# Side-chain replacements in a minibinder against TrpR, YerC/YecD

A lone tyrosine stands out in the helical binding site on the bacterial protein TrpR, YerC/YecD. Its ring offers a flat nonpolar face and a hydroxyl group, on a surface that also presents arginines, threonines and histidines. The binder examined here is an 85-residue miniprotein that meets this surface with two helices.

Target sequence: MTDQITSPQTTELFEAMLSLKTVDECRSFFRDLCTIGEIEAMTERFQVAKLIDQKIPYREISRQTGSSTATITRVAHWMHHGMGGYRLMLDRAT

Starting binder sequence: SWQELGDEVEAMYQEKLAFIKFAKGVYEMVRGEYKEELKVSKKAGGLTQAAKEYAQMLKSMKADIPKDKAEAESLKKLAEWLYAQ

Modelled complex:
Amino acid sequence: MTDQITSPQTTELFEAMLSLKTVDECRSFFRDLCTIGEIEAMTERFQVAKLIDQKIPYREISRQTGSSTATITRVAHWMHHGMGGYRLMLDRAT
Amino acid sequence: SWQELGDEVEAMYQEKLAFIKFAKGVYEMVRGEYKEELKVSKKAGGLTQAAKEYAQMLKSMKADIPKDKAEAESLKKLAEWLYAQ
């Protein structure tokens, strides 16, 4: 069972994220916080989630994104059985 | 405590099992789409590019399942060891 991340330290990080106001601020903070590879992996997962939500067949998702079937399946699994975070963000984007 | 660590690893094991079940369902869904595409390939007189892509996807997914099962087995053994301490 996956529990929520609730330590004071992780809460402090999430509060810092909530204070970001622009894409440029996000770019700066995440570039300092993460490797390029971590940013690219997060970007890939979000794009895959968008395409799954649009009901695009997995074969086509793989073609469009270059993502492995393992990545696509893992994102789909979390969209169905995760914490609802993908659903939350995708609803706000539309 | 060893029991608390065991509980954490047991949760990882159960999550891995749930993922494997989900992944098998995705495999069967893609396999069904592949079968329909083979009908299109037959009418076209040869494998379509889509059919070739499905075959490659299914091959990759089939190779991943035993890796996930082996990981689950390792998690189960670790949890059992922690509970025995």

Every statement about binding rests on a prediction for the interface, and the structures too are computed rather than measured.

In the starting model, the binder's first helix lays F19 and F22 against the target helix bearing T73 and H77, and brings V26 and M29 to target Y58. On its second helix, A50, E53, Y54 and M57 surround target R59, while M57, S60 and M61 meet target T69. Each design is made from the best one so far, called the parent, and compared with it.

## E53Y

With E53Y, the binder is predicted to bind more weakly. The parent's glutamate forms a salt bridge with target R59, whereas the tyrosine design cannot be placed reliably on the target. Lost charge or added bulk could be responsible, and the parent stands.

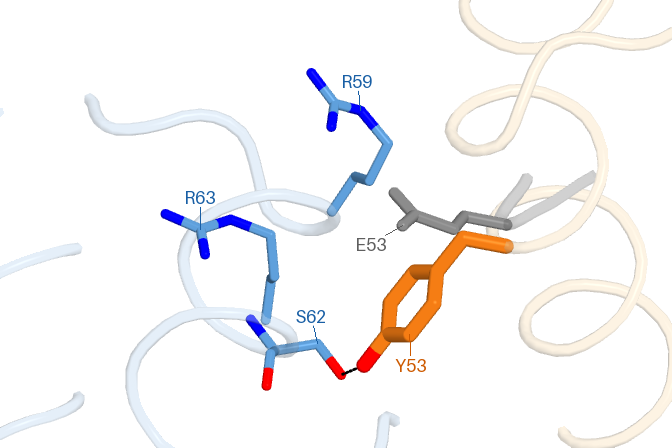
Binder replacement E53Y, with the old side chain in gray, the new one in orange, and target R59, S62 and R63 in blue. Here and below, any dashes link polar atoms that lie close in one sampled model; the text follows the consensus of the predictions, so the two can differ.

## V26E

Predicted binding is stronger with V26E, in the first helix. Valine offers target Y58 only nonpolar contact, while glutamate still lies against the tyrosine and also forms a hydrogen bond with it. Binder M61 now reaches Y58 as well. The added polar interaction plausibly explains the gain, and V26E is carried forward.

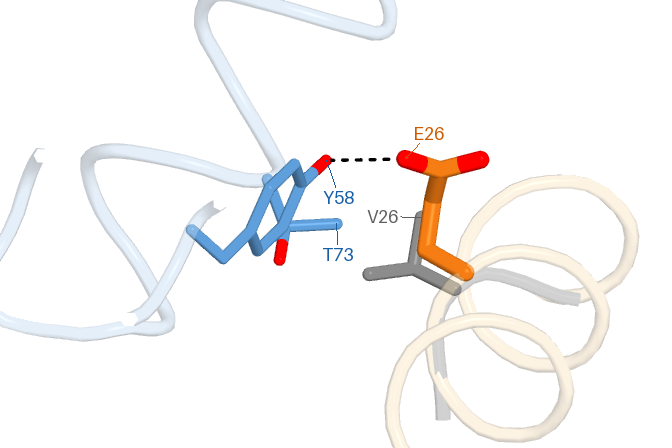
Binder replacement V26E with target Y58 and T73.

## E53Y/D64E

The pair E53Y/D64E is strongly disfavored by the calculation. In the parent, binder E53 pairs with target R59 and binder D64 only grazes target T69 and A70. No dependable arrangement emerges for the new design. E53Y is already unfavorable alone, but on a different parent, so the larger loss cannot safely be assigned to D64E. Neither is kept.

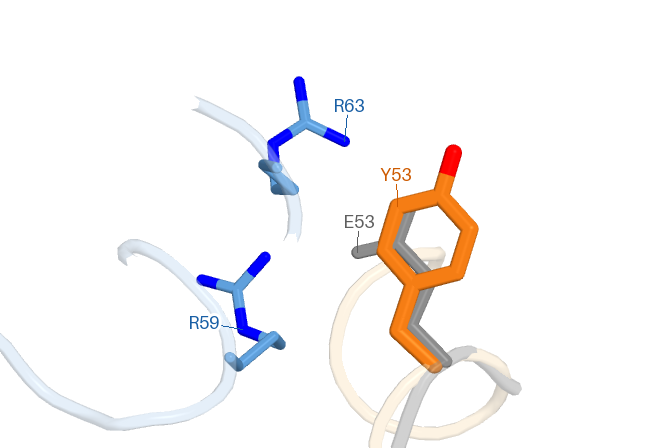
Binder replacement E53Y, superimposed on the parent's pose, with target R59 and R63.

## E53D/Y54D

Together, E53D and Y54D are predicted to be helpful. The shorter acid at binder position 53 still touches target R59 but gives up the salt bridge, which passes to the aspartate that replaces the tyrosine. Farther along the helix, binder D64 takes over from S60 in hydrogen bonding to target T69, and binder M57 loses touch with R59. Position 54 may present a carboxylate to the arginine more effectively, although the two replacements are not tested separately. This design becomes the parent.

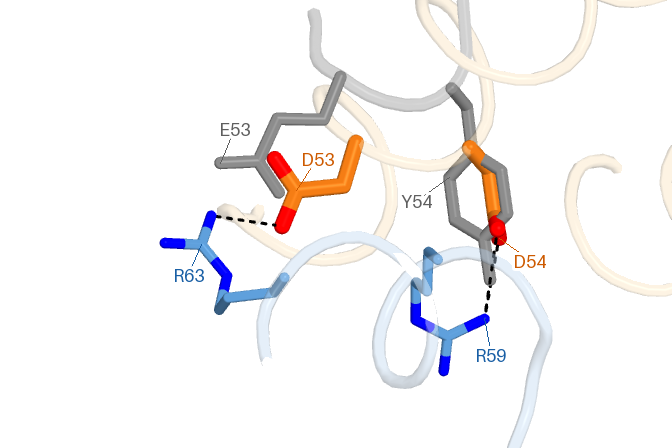
Binder replacements E53D/Y54D with target R59 and R63.

## M57V/D68E

The M57V/D68E design is predicted to bind more tightly. Methionine at binder position 57 lies against target Y58 and T69, whereas valine sits against Y58 and R59. A compact, branched side chain may fit these adjacent residues better than a long, flexible one. Binder position 68 makes no lasting contact in either model, but a contribution from it cannot be excluded. Both replacements are retained.

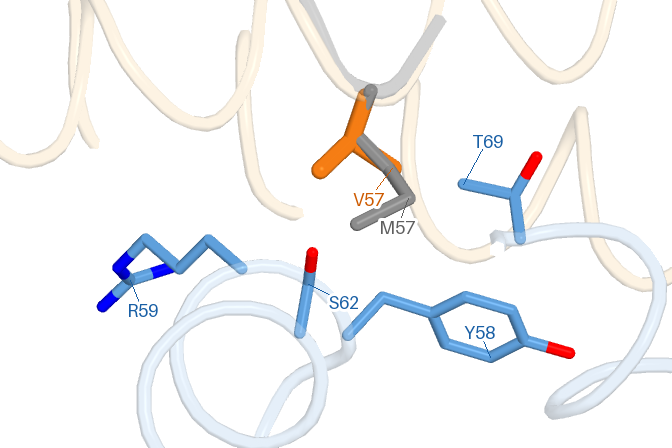
Binder replacement M57V with target Y58, R59, S62 and T69.

## M29I/M61Y

For M29I/M61Y, predicted binding is weaker. Both binder methionines touch target Y58 in the parent. I29 has no regular partner, and Y61 keeps target T69 but exchanges Y58 for contact and a hydrogen bond with target T73. Binder V30 and V57 also leave Y58, and binder D64 loses its hydrogen bond to T69.

Stripping nonpolar neighbors from the target tyrosine appears to cost more than the new interactions return, even with an added salt bridge from binder E33 to target R59. The parent is unchanged.

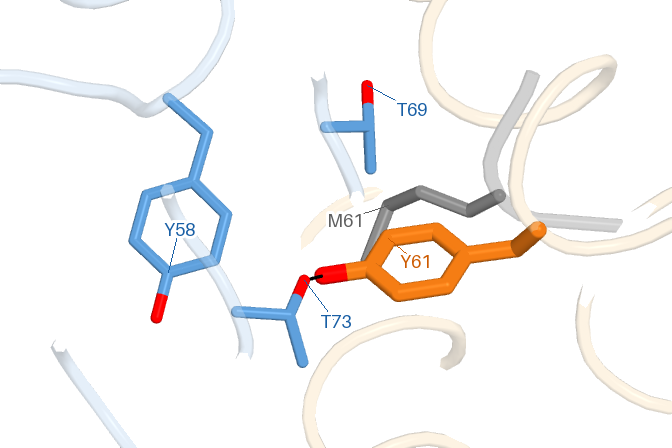
Binder replacement M61Y with target Y58, T69 and T73.

## D53W/M61L

Combining D53W with M61L is predicted to be very harmful. Binder D53 rests against target R59 in the parent, and M61 against target Y58 and T69, but the new complex is too uncertain for its contacts to be read. The result resembles those with tyrosine at position 53, suggesting that a large ring fits poorly there, though the leucine may share the blame. The design is set aside.

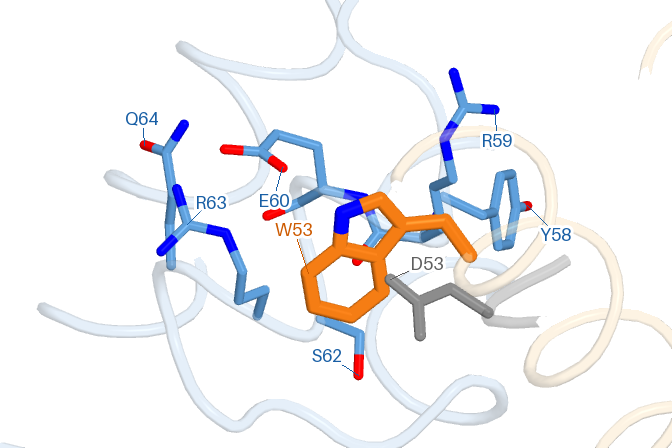
Binder replacement D53W, superimposed on the parent's pose, with target residues including Y58, R59 and R63.

## F22Y/A23H

The first-helix pair F22Y/A23H makes predicted binding much weaker. Binder Y22 retains most of the phenylalanine's contacts and forms a hydrogen bond with target H80, while H23 presses against target T73, which alanine only brushes. On the other helix, however, binder M61 leaves target T69, and D64 loses its hydrogen bonds to T69 and the backbone of target A70. Extra bulk on one helix may disturb the seating of the other. Neither replacement is carried forward.

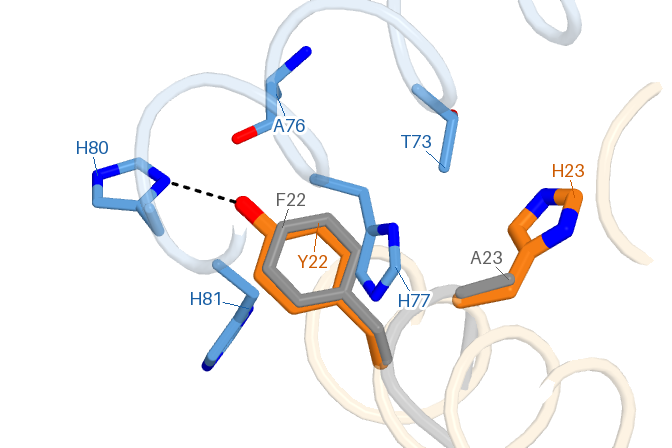
Binder replacements F22Y/A23H with target T73, A76, H77, H80 and H81.

## A23L/D54Y

With A23L/D54Y, the binder is predicted to bind far more weakly. Restoring tyrosine at binder position 54 reduces the salt bridge with target R59 to simple contact, and position 53 no longer has the glutamate that originally supplied that bridge. Binder L23 meets target T73 and S60 gains a hydrogen bond to target T69, but V57 parts from target Y58. The lost charge pair is a likely cause, possibly compounded by the leucine, and the parent stays.

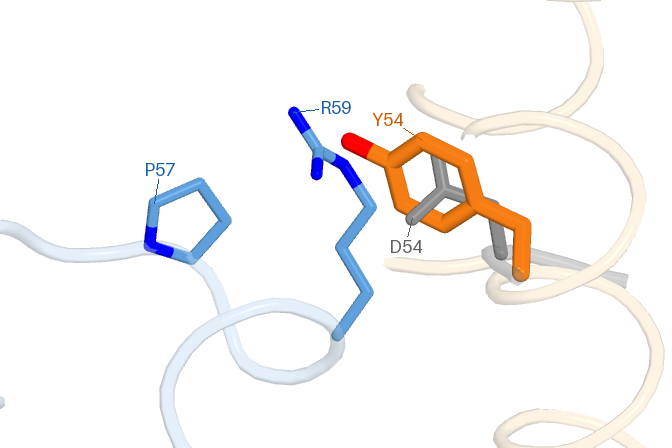
Binder replacement D54Y with target P57 and R59.

## F19R/A50L

F19R/A50L is heavily disfavored in the calculation. The parent's F19 lies across target T73, R74 and H77, and its small A50 sits against target R59. The new design has no trustworthy placement, so any explanation rests on chemistry alone: arginine could repel target R74, and leucine could crowd R59. Both are discarded.

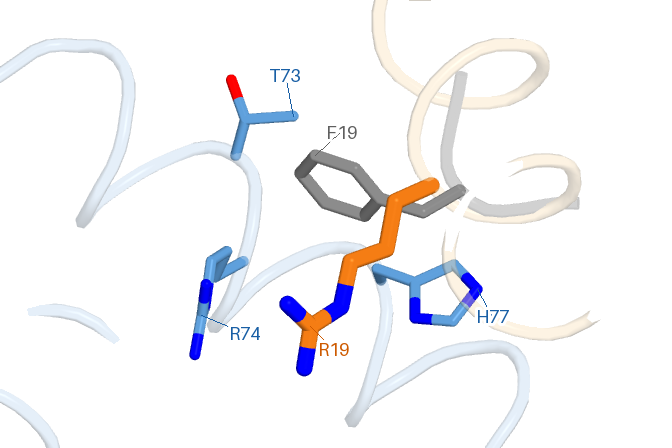
Binder replacement F19R, superimposed on the parent's pose, with target T73, R74 and H77.

## P66K

The single replacement P66K is predicted to be helpful. Neither proline nor lysine at this second-helix position holds a contact with the target, although nearby binder D64 now settles against target A70. The contacts explain little. Because proline lacks the backbone amide hydrogen used in helical hydrogen bonds, its removal may let this segment adopt a better shape. P66K joins the parent.

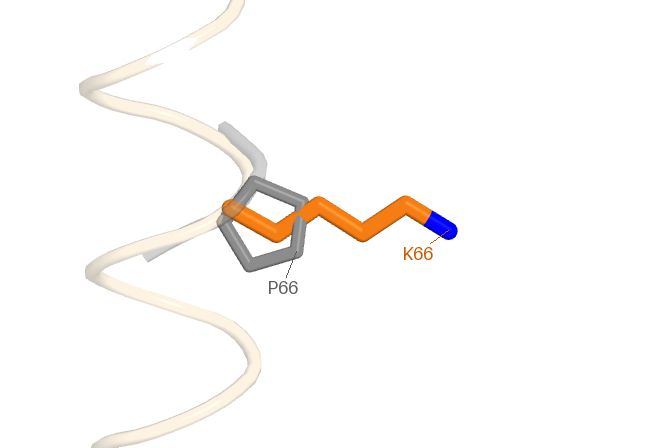
Binder replacement P66K, with no target residue near enough to be drawn.

## E33T/V57D

Under E33T/V57D, predicted binding is far weaker. Binder position 33 gives up only a glancing contact with target P57. At binder position 57, aspartate abandons the valine's contacts with target Y58 and R59 and touches T69 instead. Placing a charge where methionine and valine make nonpolar contact seems the likelier problem, though it is not isolated. The parent is retained.

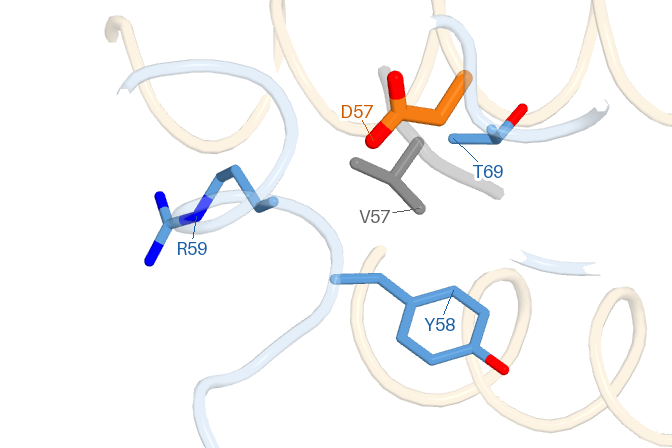
Binder replacement V57D with target Y58, R59 and T69.

## A18K/K69E

A18K/K69E is predicted to be harmless, leaving binding about the same. These binder positions, one on each helix, do not engage the target consistently before or after replacement, which probably explains why their charges matter so little. With no clear gain, the design is not adopted.

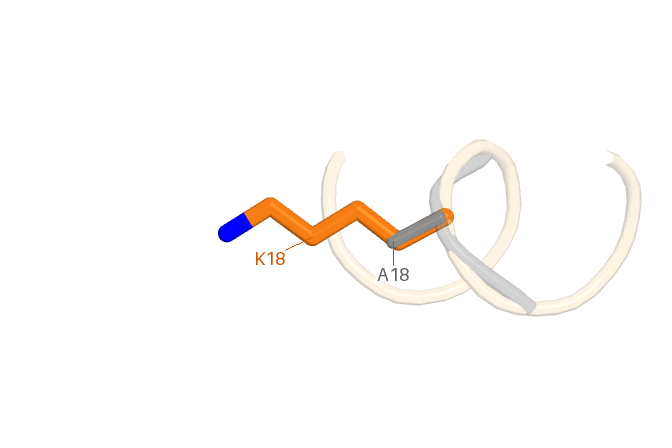
Binder replacement A18K, with no target residue close enough to show.

## A23L/D64N

The A23L/D64N design is predicted to bind more weakly. Asparagine at binder position 64 preserves the hydrogen bond to target T69 and still touches target A70, but loses the bond to its backbone. As binder L23 comes against target T73, binder F19 and F22 both lose that threonine, and E26 no longer lies against target Y58. The leucine may displace useful aromatic contacts, and the neutral amide may be a poorer acceptor than the carboxylate. Neither is kept.

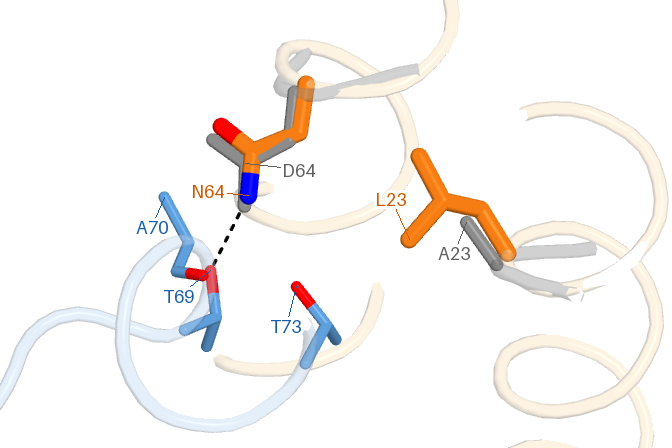
Binder replacements A23L/D64N with target T69, A70 and T73.

## F19M/A23L

F19M/A23L is disfavored by the calculation. Whereas binder F19 spans target T73, R74 and H77, methionine reaches only H77. Binder L23 again meets T73 as F22 loses it. Target R74 is relieved of the nearby positive charge of binder K16, but also loses the salt bridge that binder E68 makes in the current parent. A broad ring seems to cover this patch better, although the leucine confounds the comparison. The parent remains in place.

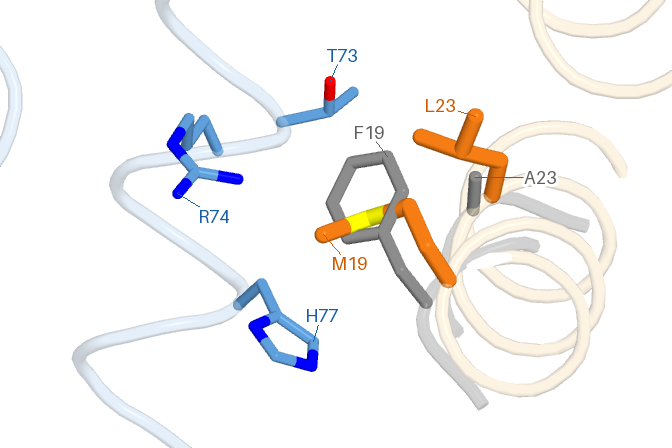
Binder replacements F19M/A23L with target T73, R74 and H77.

## F19E/S60M

With F19E/S60M, predicted binding is much weaker. Binder E19 forms a salt bridge with target R74 but surrenders the ring's contact across T73, R74 and H77. Binder position 60 touches target T69 as either serine or methionine. The charge pair is probably a poor substitute for the aromatic surface, though S60M may also contribute. This design is not carried forward.

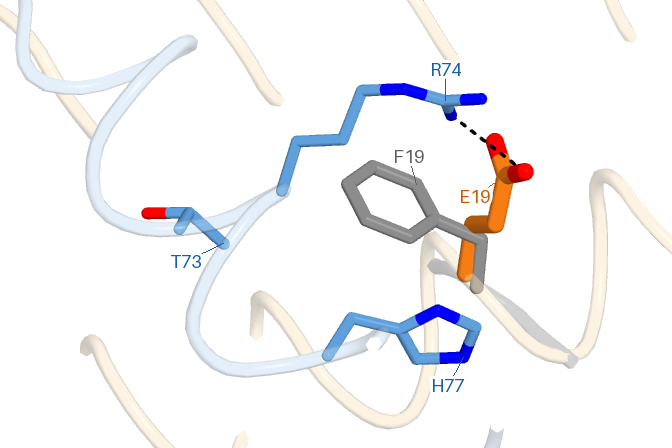
Binder replacement F19E with target T73, R74 and H77.

## The resulting design and the target's preferences

The best design is V26E/E53D/Y54D/M57V/P66K/D68E. It is predicted to bind much more tightly than the starting binder, and its interface is modelled with confidence.

Final binder sequence: SWQELGDEVEAMYQEKLAFIKFAKGEYEMVRGEYKEELKVSKKAGGLTQAAKDDAQVLKSMKADIKKEKAEAESLKKLAEWLYAQ

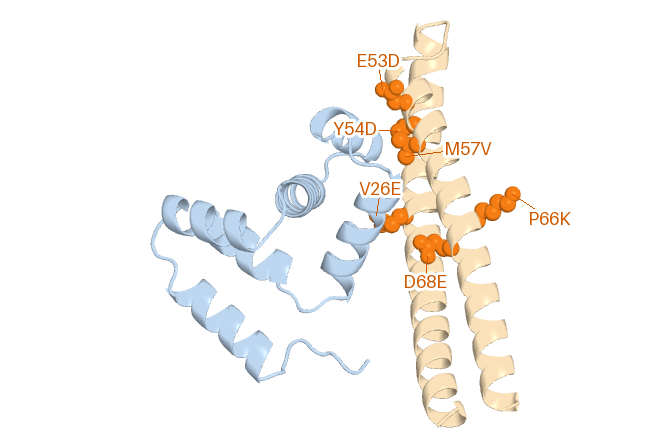
The whole final complex, with the target in pale blue, the binder in pale orange, and side chains that differ from the start as orange spheres.

The predictions favor keeping phenylalanines at binder positions 19 and 22, spread over the target helix from T73 to H81, with a small alanine at position 23. Around target Y58, they favor nonpolar side chains at binder positions 29, 30, 57 and 61, together with a hydrogen-bonding glutamate at 26.

Acidic side chains supply the other polar links in the favored model. Binder D54, flanked by A50 and D53, pairs with target R59, binder D64 bonds to target T69 and the A70 backbone, and binder E68 pairs with target R74. At binder position 66, lysine is favored over proline despite making no direct contact.

The disfavored designs put large rings at binder position 53, add bulk at 23, place a charge at 57, remove the acid at 54 or 64, or replace F19 or M61. Most of these replacements come in pairs, so their individual costs remain uncertain. Across the series, the predictions tend to favor a new hydrogen bond or salt bridge only when the surrounding nonpolar contacts largely survive.